Researcher: The target is the bifunctional adenosylcobinamide kinase/adenosylcobinamide-phosphate guanylyltransferase from Agathobacter, or possibly one domain of it.

Target sequence: MELYIGGFAQGKLEYVTNKYNCAKVYDGKSYKNLIQNVENKMITEKIVILDHFNDIIRNLFESELENAVCNAERLTEWLICSEEKYKYKLVIISDEIGCGIVPMEKLERGYRECCGRMLIKLADRADIVERIVCGLPQKIK

Starting minibinder: SRAEELLEEFKSEENAELYEKFVEIAKEAENTSEIERKLRELLRERGYSERDVEILVNHLFMMAMALRN

The predicted pose of the binder on its target:
Amino acid sequence: MELYIGGFAQGKLEYVTNKYNCAKVYDGKSYKNLIQNVENKMITEKIVILDHFNDIIRNLFESELENAVCNAERLTEWLICSEEKYKYKLVIISDEIGCGIVPMEKLERGYRECCGRMLIKLADRADIVERIVCGLPQKIK
Amino acid sequence: SRAEELLEEFKSEENAELYEKFVEIAKEAENTSEIERKLRELLRERGYSERDVEILVNHLFMMAMALRN
Repeated sequence: MELYIGGFAQGKLEYVTNKYNCAKVYDGKSYKNLIQNVENKMITEKIVILDHFNDIIRNLFESELENAVCNAERLTEWLICSEEKYKYKLVIISDEIGCGIVPMEKLERGYRECCGRMLIKLADRADIVERIVCGLPQKIK
Repeated sequence: SRAEELLEEFKSEENAELYEKFVEIAKEAENTSEIERKLRELLRERGYSERDVEILVNHLFMMAMALRN
């Protein structure tokens, strides 16, 4: 799998879609549709782009704070394993956490910590990790 | 793979009642910890081995998360 990270509005999706022009794109807010399509063997594309992975983690905290970390760990592991099991390439795009978010202190702190931990797990398992800064790639892995 | 065989069997017409109970668990459970517990209980009651329970629960939990709103 491949991981692309960077700050808000750094052109991450444009960079990745230019690299993989025939990919199916899912937004993180629609992750349940991705789960449904994968588990029902409805993925026909060779390459799937999951944009805004950080929004998935945020959704898990907003939906069920008490179990959010456990659910994030299960979802992240499921995503990583799904690529080989269902034989497609997974490309994950995420915002880097830690900038300019103000709302509920408890949810925000938990979200930031969890998102960071999930990105570390993704980076460890990825074949390629790049950081996009002002539309330009910086190879990390 | 064993997971594919189990999932196809679980979704089959012969298991329609089982699948309906799964959908009920997914939509009615108080939280995701309850989903896992009830799924394990359901599968054990139907005679699945502990190994097959572990394989199925991972997939069914994700499907249950996708059904909840």

All the structures and binding effects discussed here are computed, not measured.

The first step is M62V. The binder's M62, on helix 4, rests against the target's I35, L75 and W78. Does the mutation weaken or strengthen the predicted grip?

Modeller: It weakens it greatly, and no reliable bound pose emerges. Valine is shorter and branches near the backbone, so it probably cannot reach across this hydrophobic patch as flexible methionine does. The starting design stays.

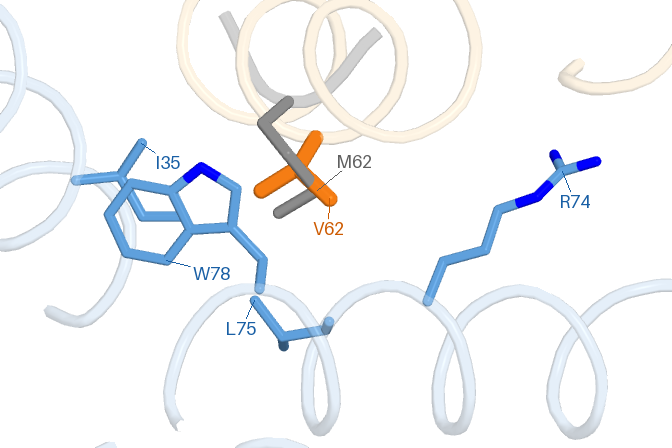
M62V beside target I35, R74, L75 and W78, with the old side chain gray, the new one orange and target residues blue. These views use one predicted model apiece and draw its polar contacts as dashes; the text counts only contacts that most of the models share.

Researcher: Next is E17D/H59A. The binder's E17, on helix 2, has no lasting target contact, while H59, on helix 4, lies against and hydrogen-bonds to target E39 and K85. Does this pair sacrifice binding strength?

Modeller: Yes, much of the predicted strength is lost, and the binder's placement becomes uncertain. Alanine cannot make those polar contacts, which is the likelier cause, though E17D may contribute.

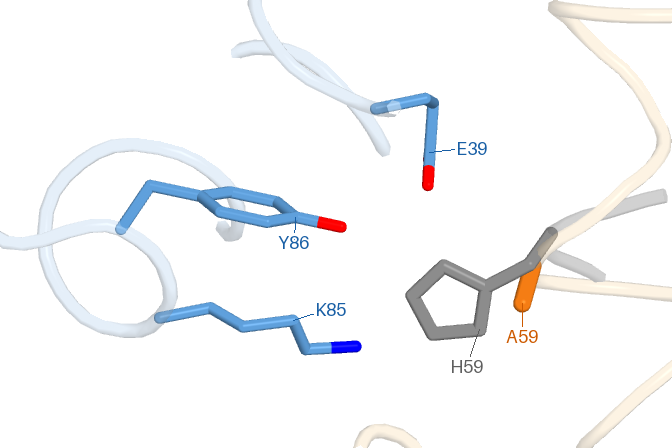
H59A, overlaid on the earlier pose, with target E39, K85 and Y86.

Researcher: On the binder's helix 3, S33 hydrogen-bonds to target N67, a loop residue. Does S33T leave binding intact?

Modeller: No, predicted binding is severely impaired, with no dependable pose. Threonine keeps the hydroxyl, so the contacts don't readily explain this. Its extra methyl might crowd the site or suit the helix poorly.

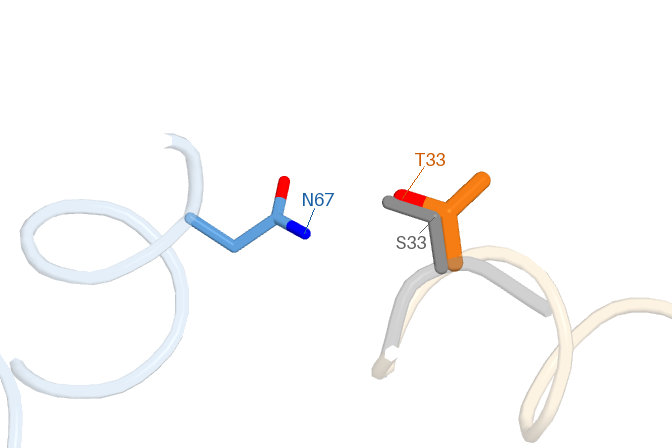
S33T, overlaid on the earlier pose, with target N67.

Researcher: The binder's E36, on helix 3, forms a salt bridge with target R74, and its F61, on helix 4, leans on the same arginine. Is E36R/F61L an improvement or a regression over the best design so far?

Modeller: A large predicted regression, without a well-defined complex. Arginine would put a positive charge beside target R74, and leucine lacks an aromatic face to lay against it. This step cannot separate the two effects.

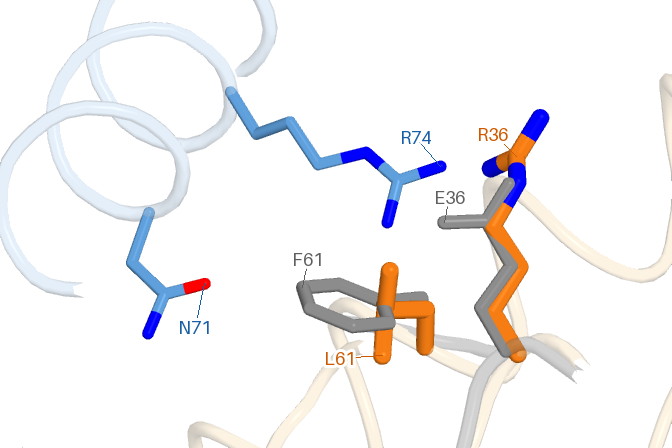
E36R/F61L, overlaid on the earlier pose, with target N71 and R74.

Researcher: The binder's T32, on helix 3, nestles against target E64 and N71 and hydrogen-bonds to both, with its backbone also bonding to E64. With T32S, would the complex be more or less stable?

Modeller: Far less stable in the prediction, and the binder cannot be placed reliably. Serine retains the hydroxyl but lacks the methyl, which probably provides packing and holds that hydroxyl in position.

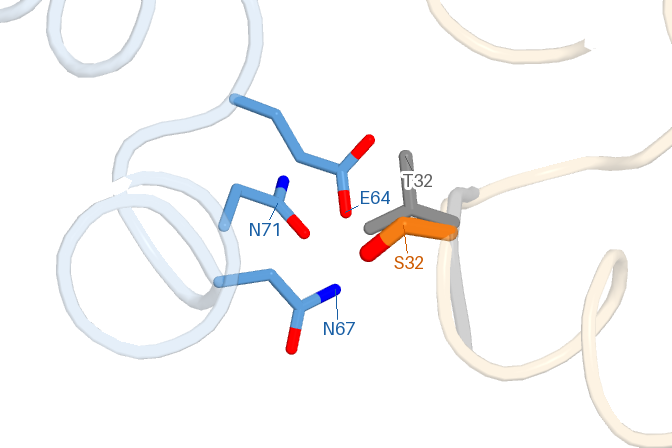
T32S, overlaid on the earlier pose, with target E64, N67 and N71.

Researcher: E36Y/F61E again replaces the binder's acid and ring that meet target R74. Does it loosen or tighten the grip?

Modeller: The predicted grip is much looser, with no trustworthy pose. An acid at binder position 61 apparently cannot make up for removing the original salt bridge and ring, although either mutation could dominate the loss.

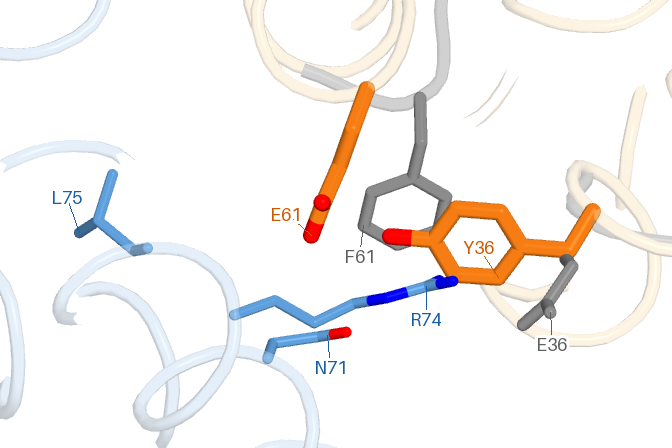
E36Y/F61E, overlaid on the earlier pose, with target N71, R74 and L75.

Researcher: In N31Y/E36Q, the binder's loop residue N31, which only grazes target E64 and N67, changes along with the acid paired with target R74. Does that cost binding strength?

Modeller: Yes, predicted strength falls. Binder Y31 rests on target E64, Q36 hydrogen-bonds to target R74, and E4 gains packing and a salt bridge with target K41. However, binder T32 stops packing against target N71, and S33 loses its bond to target N67. Those losses and the missing charge at position 36 plausibly outweigh the gains.

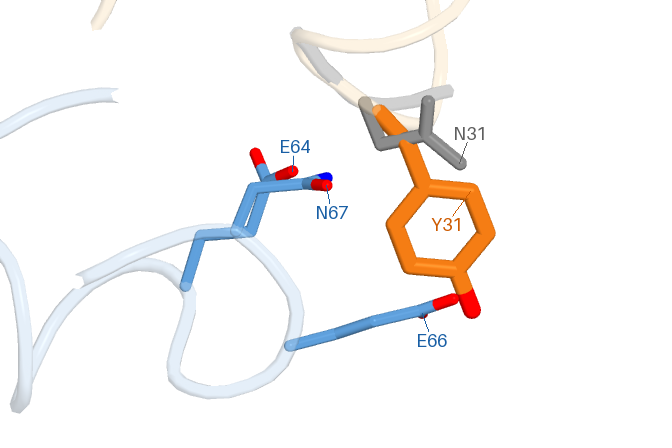
N31Y with target E64, E66 and N67.

Researcher: The binder's A66, on helix 4, tucks against target K32, I35 and Q36, and its backbone hydrogen-bonds to that glutamine. Does binding survive A66Q intact?

Modeller: No, computed binding suffers badly, and the pose is unresolved. Alanine probably lets the helices approach closely, leaving too little room for glutamine.

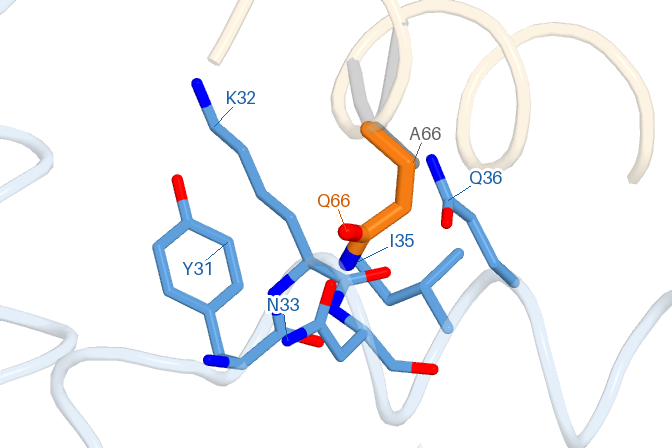
A66Q, overlaid on the earlier pose, with target Y31, K32, N33, I35 and Q36.

Researcher: The binder's E4, on helix 1, just brushes target K41 and K85, while F61 lies against target R74. Is E4R/F61A an advance or a setback?

Modeller: A major predicted setback, leaving no credible pose. Arginine could be repelled by the target's lysines, and alanine removes the ring, so both mutations may hurt.

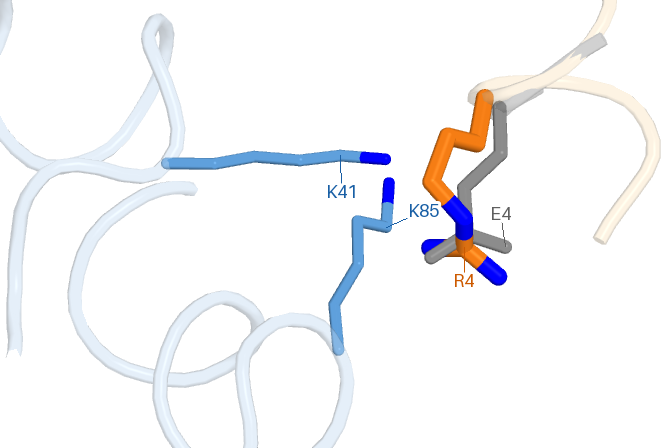
E4R, overlaid on the earlier pose, with target K41 and K85.

Researcher: If F61L went into the binder alone, replacing the ring on target R74, would the complex be more or less stable?

Modeller: It is predicted to be much less stable, with the binder's position in doubt. So this mutation is damaging even without E36R. Hydrophobicity alone seems insufficient, perhaps because a flat aromatic ring can make a cation–pi interaction with arginine and leucine cannot.

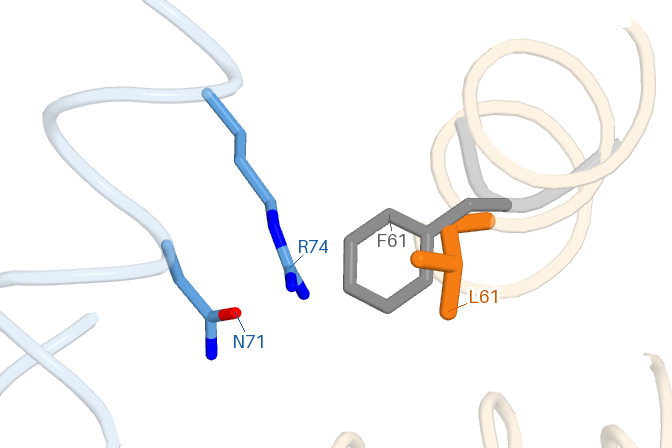
F61L with target N71 and R74.

Researcher: The binder's N58, on helix 4, hardly meets target R74, and its terminal N69 only skims target K32. Does N58Q/N69W weaken or strengthen its hold?

Modeller: It sharply weakens the modelled hold, and no clear pose results. Such faint contacts don't explain the loss, though the added bulk may be hard to accommodate. The starting design is still the best design so far.

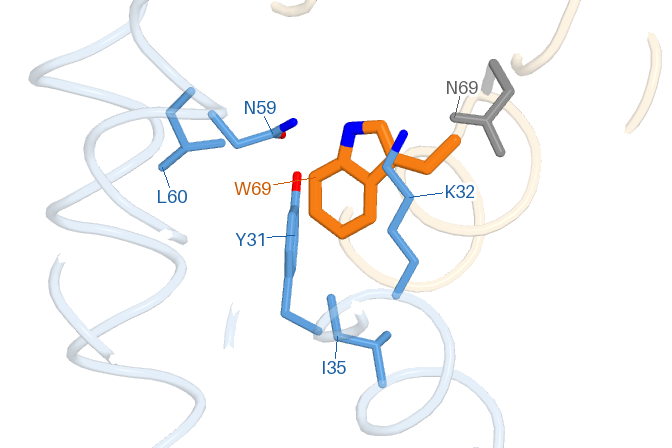
N69W, overlaid on the earlier pose, with target Y31, K32, I35, N59 and L60.

Researcher: E36D shortens the binder's helix 3 acid, the one bridging to target R74. Does it sacrifice binding strength?

Modeller: No, predicted strength improves, and E36D is carried forward in the best design so far. Binder D36 keeps the salt bridge with target R74, so no new contact accounts for the gain. A shorter, less flexible side chain may position the charge better or lose less freedom on binding.

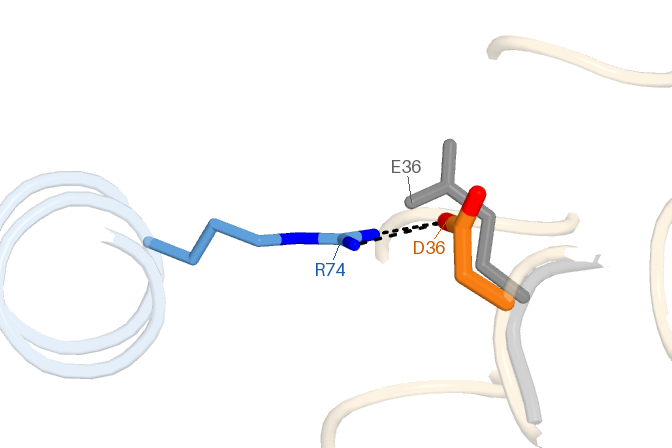
E36D with target R74.

Researcher: On that background, N69Q lengthens the binder's terminal loop residue, which lightly touches target K32. Does it leave binding intact?

Modeller: Yes, predicted binding is essentially untouched. Glutamine makes the same marginal contact, as one might expect of a similar amide at the edge of the interface. The mutation is not kept.

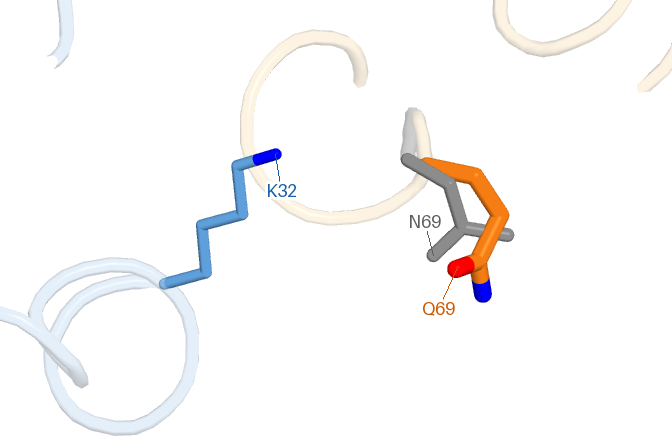
N69Q with target K32.

Researcher: E4K reverses a charge on the binder's helix 1, where E4 now just grazes target K41. Is it an improvement or a regression over the E36D design?

Modeller: A steep regression in the prediction, with no reliable placement. Target K41 and K85 are both nearby, so repulsion between positive charges is a reasonable inference. Charge can matter even where direct contact is slight.

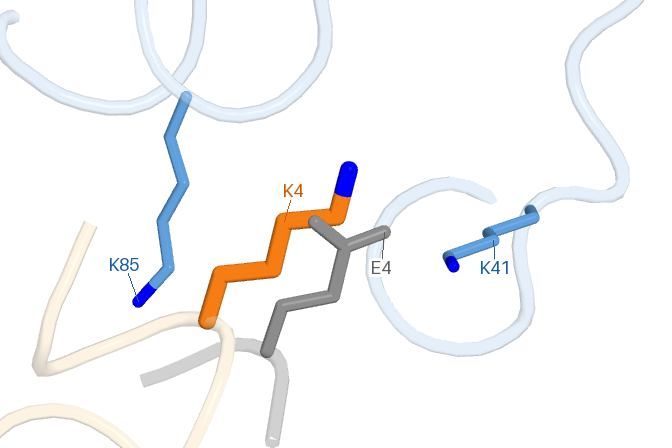
E4K with target K41 and K85.

Researcher: E4Q/F61Y neutralizes that binder acid near target K41 and adds a hydroxyl to the ring on target R74. Would the complex gain or lose stability?

Modeller: It is expected to lose stability, despite new contacts. Binder Q4 hydrogen-bonds to the backbone of target K85, and Y61 stays on target R74 while bonding to N71. Binder H59 adds packing and a hydrogen bond with target Y86, and binder M65 settles against target N71. These contacts don't explain the decline; perhaps the new bonds fail to repay the cost of stripping water from polar groups.

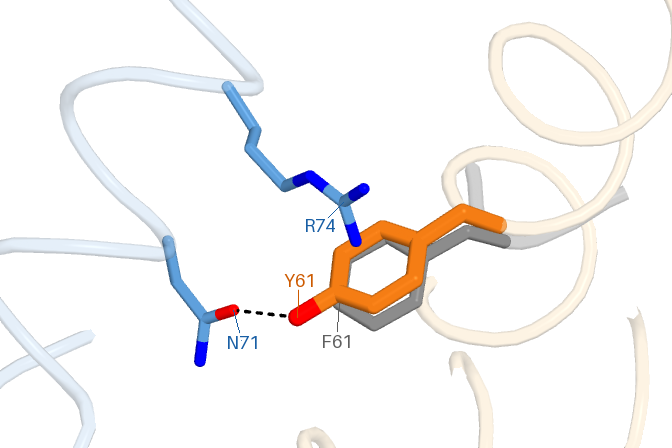
F61Y with target N71 and R74.

Researcher: D36E/H59Y restores the binder's longer acid opposite target R74 and replaces the histidine bonded to target E39 and K85. Is the grip weaker or stronger?

Modeller: Far weaker, as modelled. Binder E36 keeps the salt bridge, and binder R40 is no longer close to the like charge of target R74. But Y59 only rests against target K85, without the histidine's hydrogen bonds. Losing them probably adds to the cost of undoing E36D.

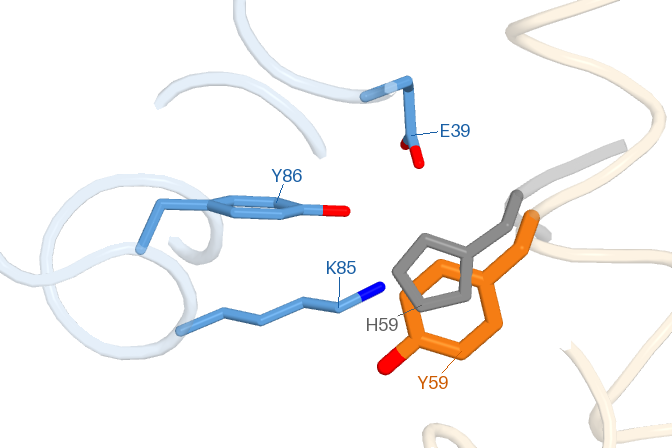
H59Y with target E39, K85 and Y86.

Researcher: The binder's E4 has only a glancing contact with target K41, as does M65, on helix 4, with target Y31, K32, L60 and N71. Does E4Y/M65Y give up binding strength?

Modeller: Yes, the computed loss is large, and the bound arrangement is uncertain. A rigid ring at binder position 65 might crowd the surrounding target residues, but neither tyrosine is tested alone.

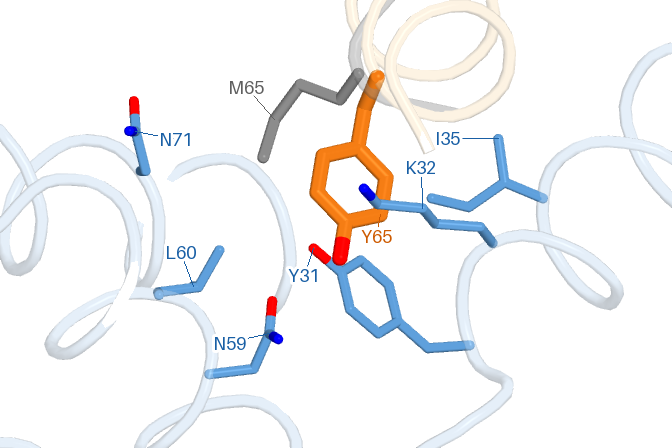
M65Y, overlaid on the earlier pose, with target Y31, K32, I35, N59, L60 and N71.

Researcher: The binder's L7, on helix 1, scarcely reaches target E39, K85 and Y86, whereas T32 packs and hydrogen-bonds with target E64 and N71. Does L7F/T32A preserve binding?

Modeller: No, predicted binding drops heavily, with no convincing pose. Alanine removes threonine's hydroxyl and methyl. Given T32S, that may be reason enough, though the larger phenylalanine could also interfere. The E36D design remains the best design so far.

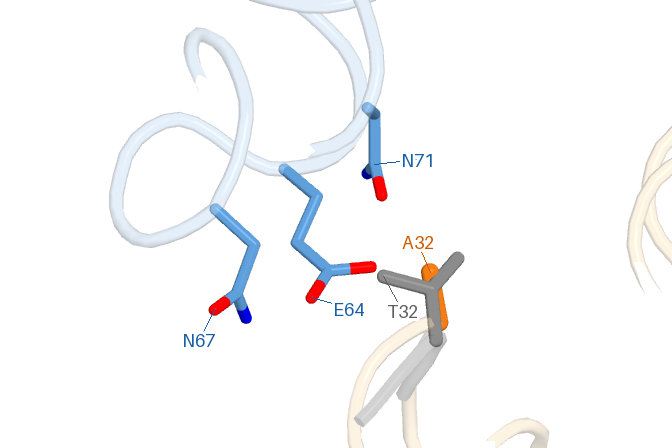
T32A with target E64, N67 and N71.

Researcher: E4V/H59E replaces the binder's acid at the fringe of target K41 and its histidine bonded to target E39 and K85. Is that an improvement or a regression?

Modeller: A large predicted improvement, and both mutations are kept. Binder V4 packs against target K85 and Y86, while binder E59 forms a salt bridge with target K85 and hydrogen-bonds to W78 and Y86. On the binder's helix 1, A3, L7 and E8 gain packing against target K85, E39 and K41, respectively.

In exchange, binder E59 sits near the like charge of target E39, and binder M62 and M63 lose their packing on target I35 and E39, respectively. The new polar network and the snugger helix 1 probably outweigh these costs, but neither mutation can be credited alone.

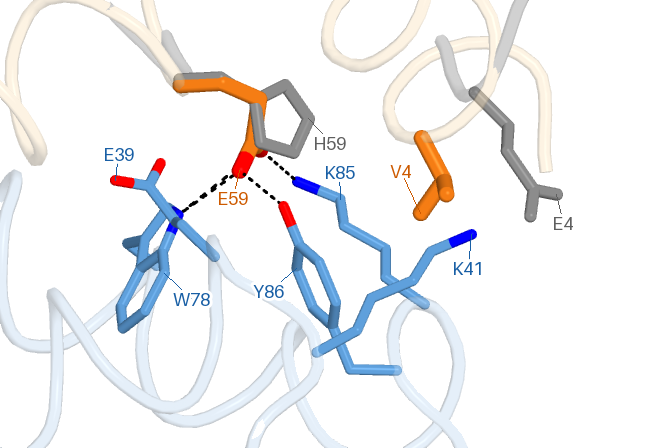
E4V/H59E with target E39, K41, W78, K85 and Y86.

Researcher: Which design is best overall?

Modeller: The one carrying E4V/E36D/H59E. It is predicted to bind far better than the start, and its interface is modelled with confidence.

Final sequence: SRAVELLEEFKSEENAELYEKFVEIAKEAENTSEIDRKLRELLRERGYSERDVEILVNELFMMAMALRN

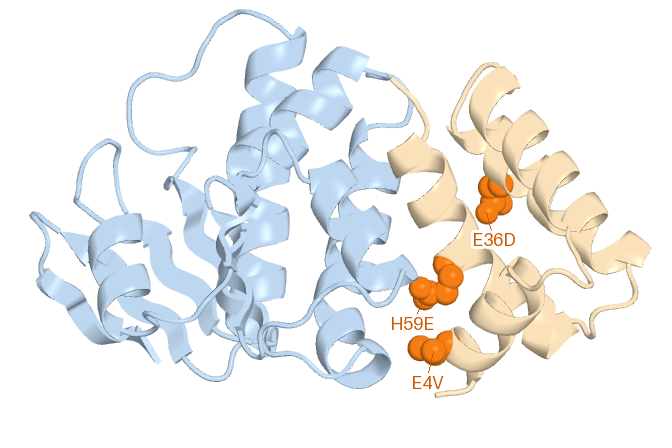
The final complex, with the target pale blue, the binder pale orange and the side chains changed by E4V/E36D/H59E as orange spheres.

Researcher: What does this target want from a binder?

Modeller: The predictions favor a long, flexible hydrophobic side chain at binder position 62, against target L75 and W78, and a small one at 66, against target K32, I35 and Q36. Around target R74, they favor the binder's short acid D36 and aromatic F61. The binder's T32 and S33 supply small hydroxyl-bearing side chains for target E64, N71 and N67. Near target K85 and Y86, the favored pair is glutamate at binder position 59 with valine at 4.

The predictions argue against a positive charge at binder position 4, glutamine's bulk at 66, and even the mild-looking T32S, S33T, F61L and M62V. Variants lacking an acid at 36, or carrying alanine or tyrosine at 59, also fare poorly, though always alongside another mutation, so the case for avoiding those is less direct.